# Mutants of a minibinder against ribosomal RNA large subunit methyltransferase H

The binder covered a largely helical surface of ribosomal RNA large subunit methyltransferase H, from an unclassified Candidatus Peregrinibacteria organism. Methionines and phenylalanines formed a nonpolar patch there, bordered by charged side chains and a loop. The starting design was a three-helix minibinder of 63 residues.

Target sequence, possibly one domain of the protein: MKIRVVQVGKTKKQEIHDMVEEFLKRLRPFAKIEIIVIQPSPPSKTVTKEKCSEEEGARILKQLNGFALNGFTVAMDERGKEMTSYEFADFLNKFRSSGETLTFVIGGAYGLSENVKAHTDAILSLSKMTFTHEMVRAFLVEQIYRGFCILHKKEYHN

Starting design: SESDRRLAKAMVAVYREAAEMNPTSPYAAGFIEQLREVDREFFPDDPEAREGAQEIFAIFENN

Here is the predicted structure of the unmutated complex.
Amino acid sequence: MKIRVVQVGKTKKQEIHDMVEEFLKRLRPFAKIEIIVIQPSPPSKTVTKEKCSEEEGARILKQLNGFALNGFTVAMDERGKEMTSYEFADFLNKFRSSGETLTFVIGGAYGLSENVKAHTDAILSLSKMTFTHEMVRAFLVEQIYRGFCILHKKEYHN
Amino acid sequence: SESDRRLAKAMVAVYREAAEMNPTSPYAAGFIEQLREVDREFFPDDPEAREGAQEIFAIFENN
Repeated sequence: MKIRVVQVGKTKKQEIHDMVEEFLKRLRPFAKIEIIVIQPSPPSKTVTKEKCSEEEGARILKQLNGFALNGFTVAMDERGKEMTSYEFADFLNKFRSSGETLTFVIGGAYGLSENVKAHTDAILSLSKMTFTHEMVRAFLVEQIYRGFCILHKKEYHN
Repeated sequence: SESDRRLAKAMVAVYREAAEMNPTSPYAAGFIEQLREVDREFFPDDPEAREGAQEIFAIFENN
């Protein structure tokens, strides 16, 4: 199974980097995970947060359009659909079974543009709690790992 | 294992920061409850790593 994570900017916080790296190591038996880094657009006195997210969104969409047509894309947003760990495991299993590449999209510091969210196949939420964009990276790989652990137990005991 | 201890340490740091950003959130309990289900899966047979995981639970319970 192939998973892509498209993120705006490199991970700067050491503890988030460390958490992501440790989960990526544990994920190697289950999936090939590719991290794709989109150049951020920093705000200024003359460039609004919305314009920053729109510029980042254009780069995200260009990246997504360069992928194969038979993939599935998920925007990560706090207002998206919430899933239990068991629901998320079933979600992962659909793409493991179909062979489609599953792509998660994480916005920059000011979130994803509406245009990106309108052009992805789904919008999911990790929690209604407030997270930084870098925290979302760590919690996403944790949830992916938890999902594969759930699937592994079901298969082992079936 | 050293890997389990590295992961536990990193998770404690990240979850502590998340709790600090959400001091009164009604969603914290639901978010953290999922960790209780996989504690042994993330940190099998490593008491120090499991103590780190228990610290995460305490962070959210003592808001």

All structures and changes in binding described here were computed, not measured. Each mutant was compared with the parent sequence, meaning the best design up to that point. Residues belong to the binder unless identified as the target's.

## Q34R + L35M + E37I

In helix 2, Q34 hydrogen-bonded to target Q143 and, through the backbone, to target R146. L35 grazed target E142 and R146, and E37 grazed target Y86. Predicted binding strength seemed level with that of the parent sequence, which was kept.

R34 hydrogen-bonded to the backbone of target M83 and L126, M35 rested against target E142, and I37 remained peripheral. E41 lost its salt bridge to target K153, so gains and losses may have cancelled.

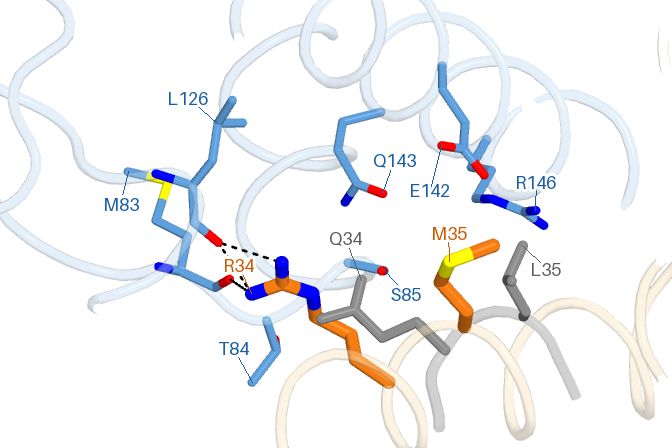
Q34R and L35M near target M83, L126, E142 and Q143, with old side chains in gray, new ones in orange and target residues in blue. These views use one predicted model apiece and draw its polar contacts as dashes; the discussion ignores those that don't recur across predictions.

## Q34I + E37M

Nonpolar residues replaced Q34, the partner of target Q143, and E37, near target Y86. The pair appeared detrimental to predicted binding and was discarded.

M37 reached target R146 and Y156, but I34 only brushed the surface, and Y15 lost its hydrogen bond to target E142. Nonpolar contact probably compensated poorly for hydrogen bonds in this polar region.

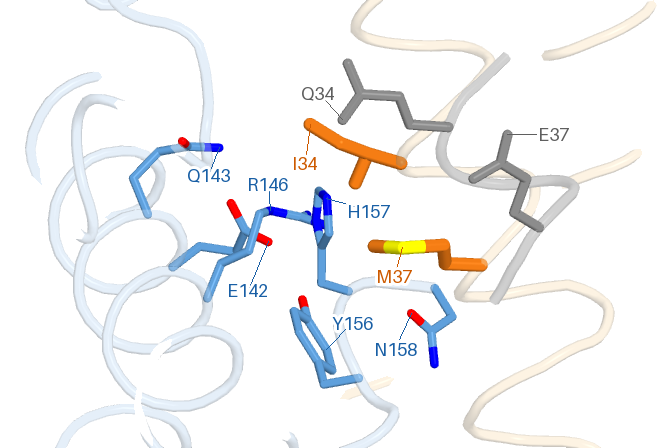
Q34I and E37M near target Q143, R146 and Y156, with the old binder laid onto the new pose.

## F31K + L35I

F31, in helix 2, lay against target S127, M129, F131 and F139, whereas L35 made only glancing contact. The mutant was predicted to bind less avidly than the parent sequence and was dropped.

K31 retained only target M129, and I35 made no lasting contact. A flexible, charged lysine was probably a poor substitute for a ring among nonpolar neighbors.

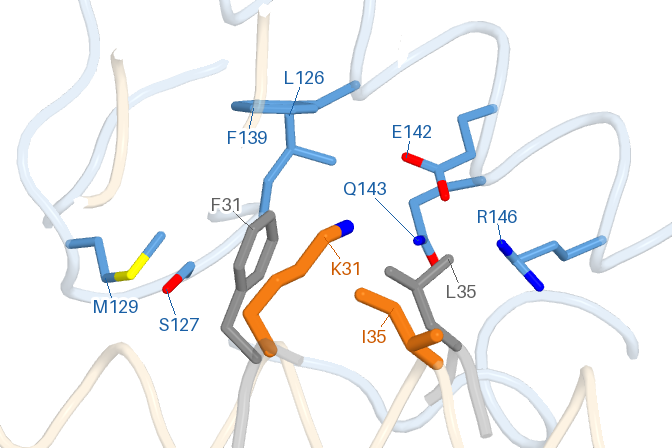
F31K and L35I near target M129, F139, E142 and R146.

## Y27W + V38I

Y27, in the loop after helix 1, rested on target K128, and V38, in helix 2, on target R146. The prediction placed this mutant below the parent sequence, which stood.

W27 kept the same partner, I38 shifted to target E142, and E37 gained a salt bridge to target R146. A28 lost target M129, but the contacts did not clearly explain the decline.

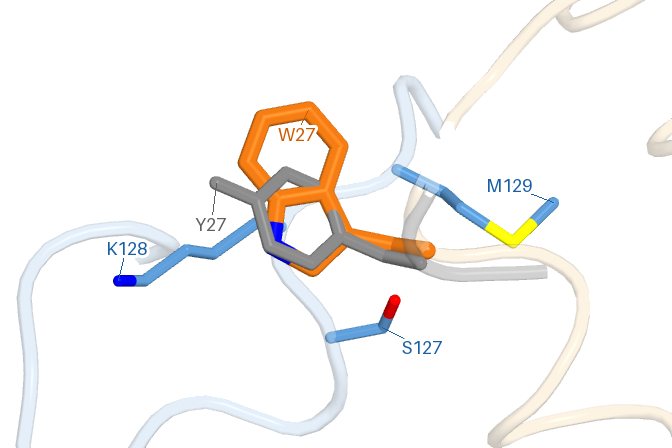
Y27W beside target S127, K128 and M129.

## N22A + F31Y + Q34W

The loop residue N22 touched target M129 and T130 and hydrogen-bonded to the latter's backbone. F31 met the target's phenylalanines, and Q34 bonded to target Q143. Modelled engagement with the target faded sharply, and the mutant was rejected.

A22 and Y31 made only faint contact, while W34 leaned on target E142. Losing hydrogen bonds and aromatic packing together probably accounted for the drop, although no single change could be blamed.

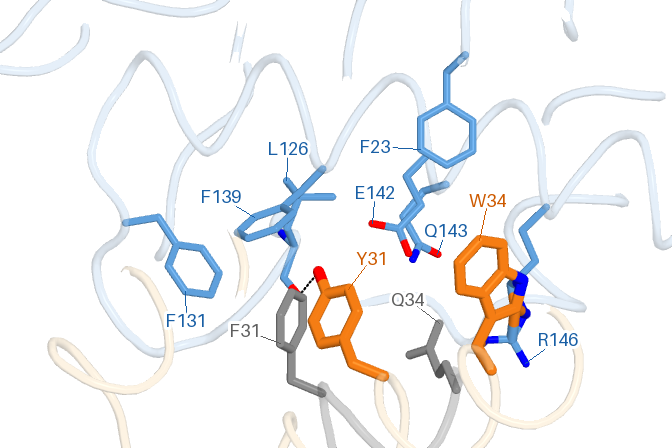
F31Y and Q34W near target F131, F139, E142 and Q143.

## L7I + Y15I

In helix 1, L7 nestled among target M19, E22, F23 and R26, while Y15 touched target F139 and hydrogen-bonded to target E142. For predicted binding, the pair was strongly detrimental and was not kept.

I7 retained only target E22 and F23, and I15 only target F139. Isoleucine branches close to the backbone and has no hydroxyl, so it probably matched neither leucine's shape nor tyrosine's reach and bonding.

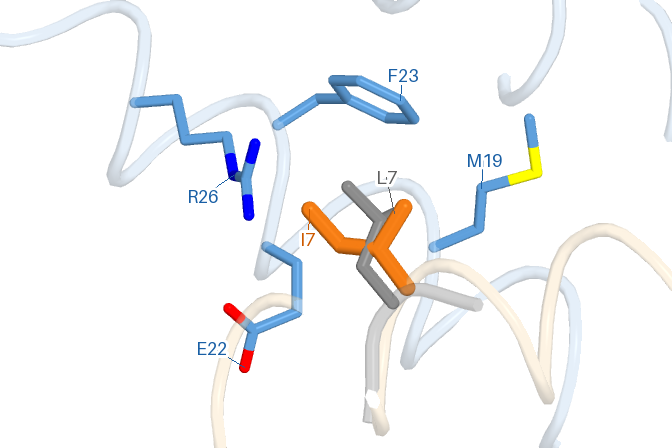
L7I among target M19, E22, F23 and R26.

## L7Y + M11L + V14I

All three helix 1 residues touched target M19. L7 and M11 also met target F23, and V14 met target E15, I16 and F139. Predicted binding strength seemed lower than for the parent sequence, which was retained.

I14 preserved valine's partners, but Y7 lost target M19, L11 lost target F23, and A10 lost target D18 and M19. The altered shapes may have kept the helix from seating closely.

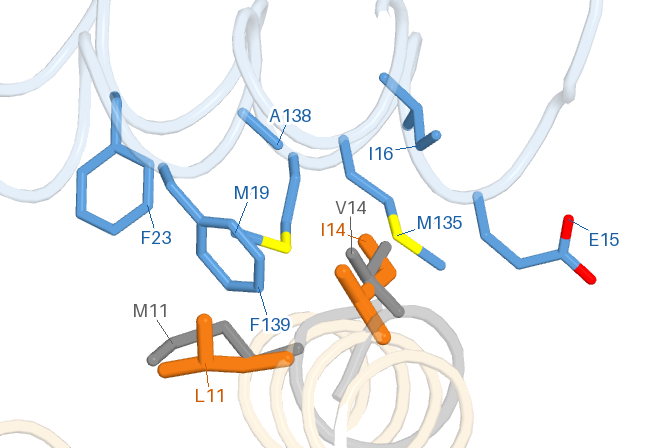
V14I and M11L near target I16, M19, F23 and F139.

## M21F + Y27N

M21, at the end of helix 1, lay against target T130, T132 and M135, and Y27 against target K128. The changes appeared detrimental to computed binding and were set aside.

F21 added target F131, and N27 hydrogen-bonded to the backbone of target K128. However, L7, A18 and N22 lost target M19, F131 and T130, respectively. The local gains may have come at the expense of the wider fit.

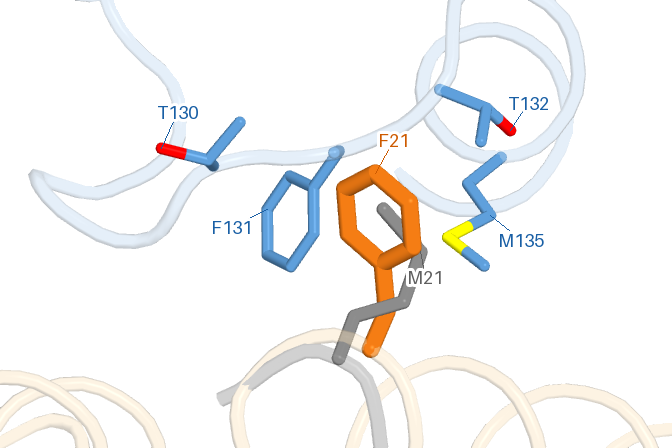
M21F beside target T130, F131, T132 and M135.

## E51A + N63Q

Neither E51, in helix 3, nor the terminal N63 made steady contact with the target. The mutant was predicted to bind more avidly and became the parent sequence.

Both new residues also stayed clear of the target, although E41 gained contact with target C149. Any benefit was presumably indirect, and the contacts did little to explain it.

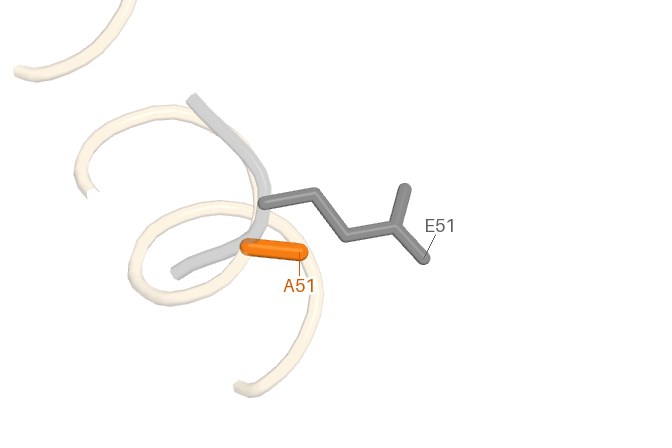
E51A, with no target residue close enough to be drawn.

## K9R + A51E

K9, in helix 1, and A51 both lay outside the interface, and the second change restored the original glutamate. The prediction placed this mutant above the parent sequence, which it replaced.

Neither new residue engaged the target. Elsewhere, M11 and Q34 reached target E142 and E37 formed a salt bridge with target R146, while A28 lost target M129 and F31 lost target S127 and F139. A small shift in seating may have helped. Alanine at position 51 was evidently not required.

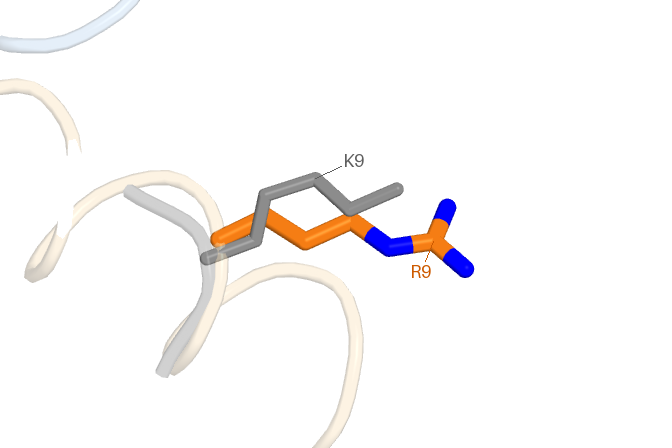
K9R, with no target residue near enough to be shown.

## D4E + I32K + P44A

D4, in helix 1, formed a salt bridge with target R26. I32, in helix 2, and the loop residue P44 had no lasting target partners. Modelled engagement intensified, and all three changes were carried forward.

E4 only skimmed target R26, K32 and A44 stayed off the target, and Q34 lost its bond to target E142. These contacts did not explain the gain. Glutamate favors helices more than aspartate does, so an effect on the binder's own fold was possible.

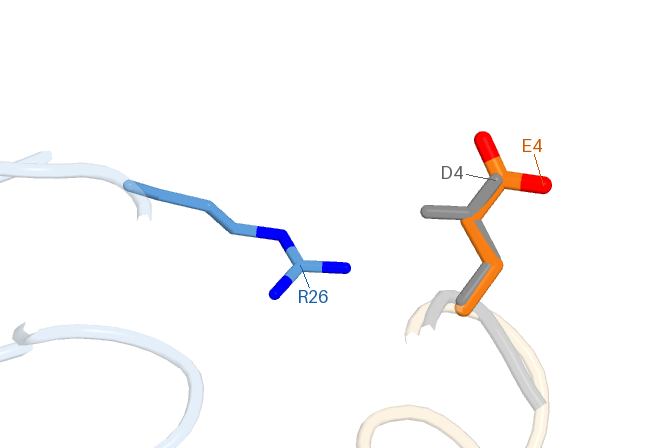
D4E beside target R26.

## M21A + G30A

M21 touched target T130, T132 and M135, whereas G30, in helix 2, had no steady partner. For predicted binding, the pair was neutral, and the parent sequence stayed in place.

Neither alanine held a target contact. Either the methionine contributed little, or a helix-stabilizing alanine at position 30 offset its loss.

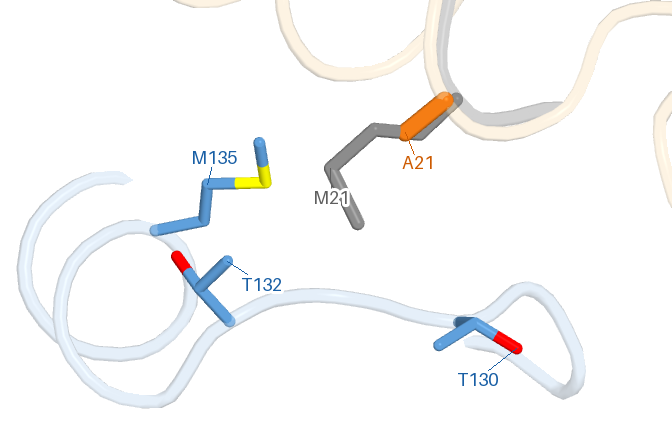
M21A near target T130, T132 and M135.

## N22H + Q34S

N22 hydrogen-bonded to the backbone of target T130, and Q34 to target Q143. Predicted binding strength seemed far lower than for the parent sequence, so neither change was kept.

H22 preserved asparagine's contacts, although M21 lost target T130. S34, probably too short to reach target Q143, merely grazed target R146. This fitted a preference for a long, polar residue at position 34, though the histidine may have shared the cost.

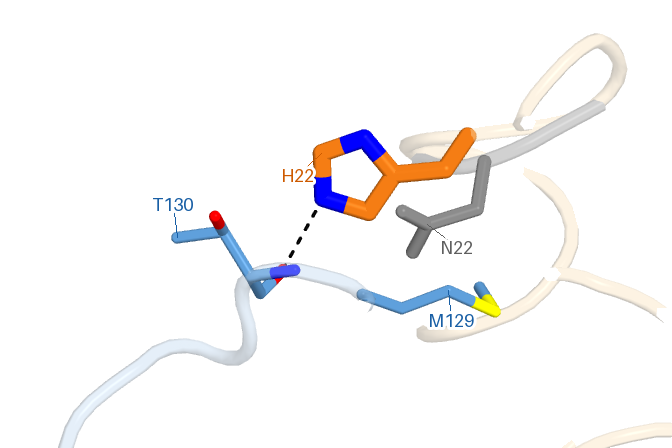
N22H beside target M129 and T130.

## E4D + F60G

E4 lightly touched target R26, and F60, in helix 3, lightly touched target M129. The pair appeared highly detrimental to predicted binding and was discarded.

D4 regained its salt bridge, but G60 made no contact, and both M11 and Y15 lost target E142. Earlier parent sequences had carried D4, so suspicion fell mainly on glycine, which may have loosened the helical bundle.

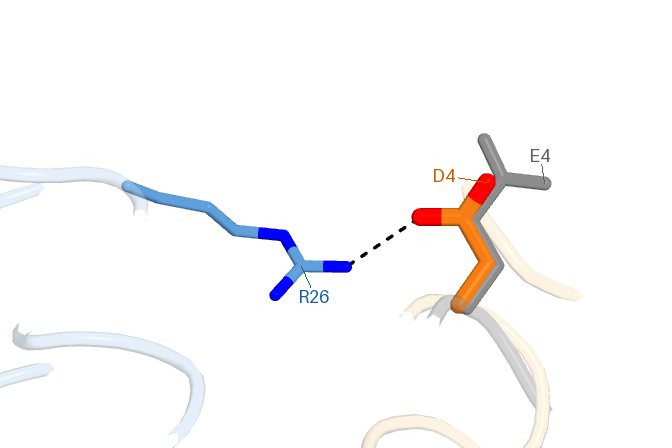
E4D beside target R26.

## E4D + A18P + Y27W

A18, in helix 1, fitted against target F131, M135 and F139, while E4 skimmed target R26 and Y27 rested on target K128. The mutant was expected to bind far less avidly than the parent sequence and was dropped.

No reliable binding arrangement emerged, so new contacts could not be assigned. Proline lacks the backbone NH needed within a helix and was a plausible cause, although the other changes had also appeared in unfavorable mutants.

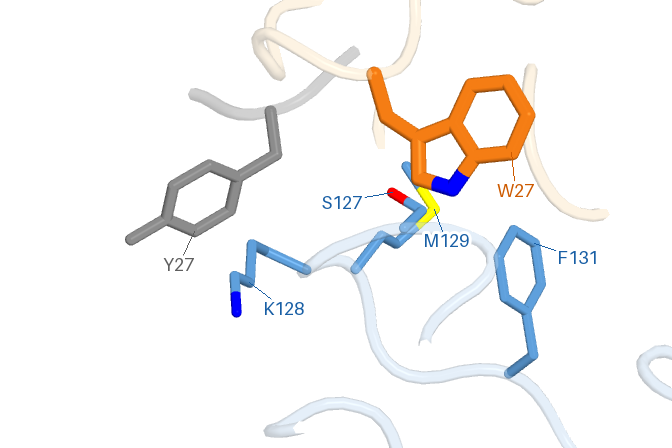
Y27W near target S127, K128, M129 and F131.

## R6E + N22H + Y27D

R6, in helix 1, formed a salt bridge with target E22 while lying near the like charge of target K25. N22 and Y27 held the target loop at K128 to T130. The prediction placed this mutant far below the parent sequence, which stood.

Its position on the target was too uncertain for contacts to be read. Glutamate may have repelled target E22, and aspartate offered no ring to lay against target K128.

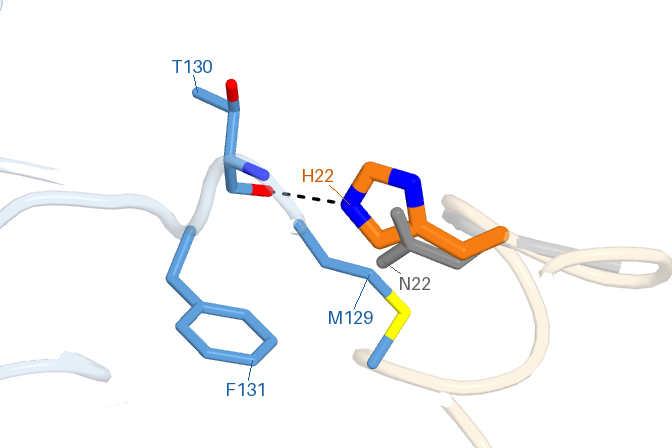
N22H near target M129, T130 and F131.

## V14A + S25A

V14 sat among target E15, I16, M19 and F139, and the loop residue S25 brushed target M129. Modelled engagement faded steeply, and the mutant was rejected.

The complex could not be modelled with confidence. Removing valine's two methyl groups probably left a gap in the nonpolar center, although an effect of S25A on the loop could not be excluded.

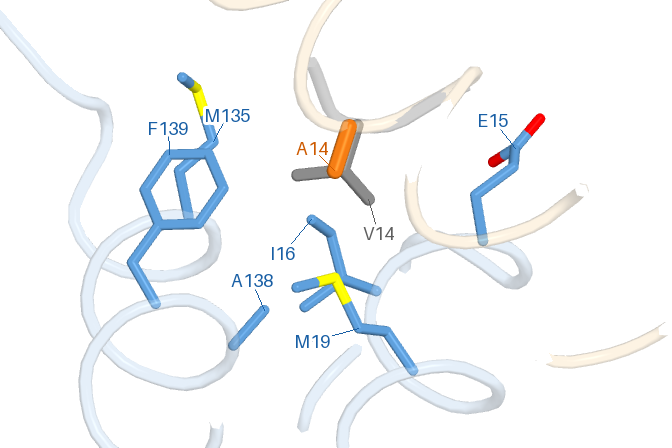
V14A among target E15, I16, M19 and F139.

## R6E + N22H

These changes replaced R6, paired with target E22, and N22, bonded to target T130, while leaving Y27 intact. For predicted binding, they were detrimental and were not adopted.

H22 kept the backbone hydrogen bond, but E6 left the interface, S3 lost its bond to target R26, and M21 lost target T130. The broken salt bridge probably contributed. The decline was milder than with R6E + N22H + Y27D, implicating Y27D in that mutant's additional loss.

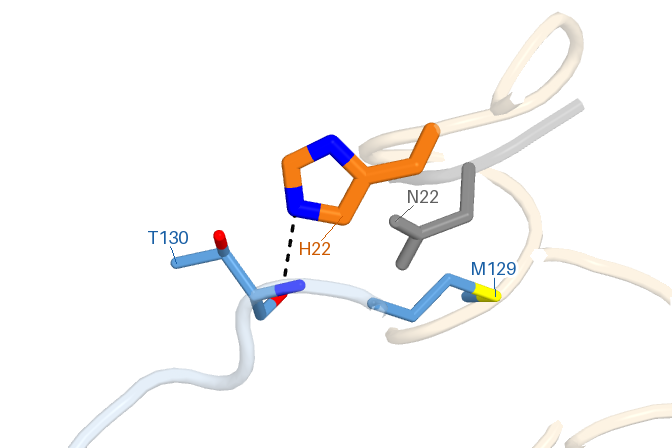
N22H next to target M129 and T130.

## The final design and what the target favors

The best design was the D4E + I32K + P44A mutant, which also inherited K9R and N63Q. It was predicted to bind far better than the starting design, with a confidently modelled interface.

Final design: SESERRLARAMVAVYREAAEMNPTSPYAAGFKEQLREVDREFFADDPEAREGAQEIFAIFENQ

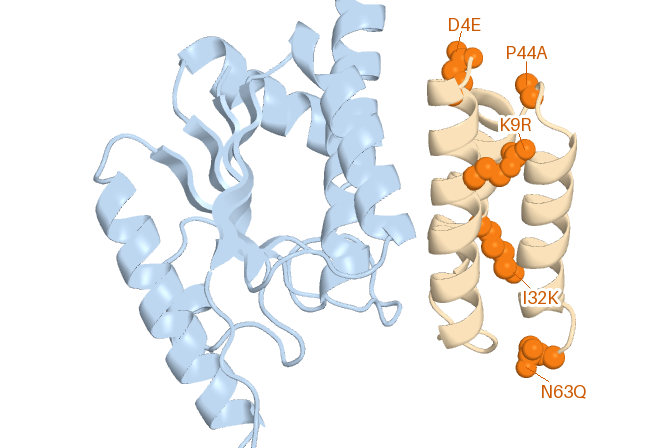
The final complex, with the target in pale blue, the binder in pale orange and side chains that differ from the start as orange spheres.

The predictions favored keeping the nonpolar face of helix 1 against target M19, F23, M135 and F139: leucine at position 7, methionine at 11, valine at 14 and a small alanine at 18. Aromatic rings flanked this face, with F31 on target M129 and F131, and F42, which was never varied, on target F23 and Y145.

Around that center, the favored designs matched the target's polar groups. R6 paired with target E22, Y15 with target E142, N22 with the backbone of target T130, and E37 with target R146, while Y27 covered target K128. Position 34 appeared to need a long hydrogen-bonding side chain, either glutamine or possibly arginine. Position 21 tolerated alanine, at least alongside G30A.

The predictions disfavored mutants that reshaped the nonpolar center, reversed the charge at position 6, put aspartate at 27, or introduced proline or glycine into a helix. Because changes came in groups, most of these assignments remained inferences. Every predicted gain came from changes outside the interface or at its edge, which favored preserving the central contacts and varying the residues around them.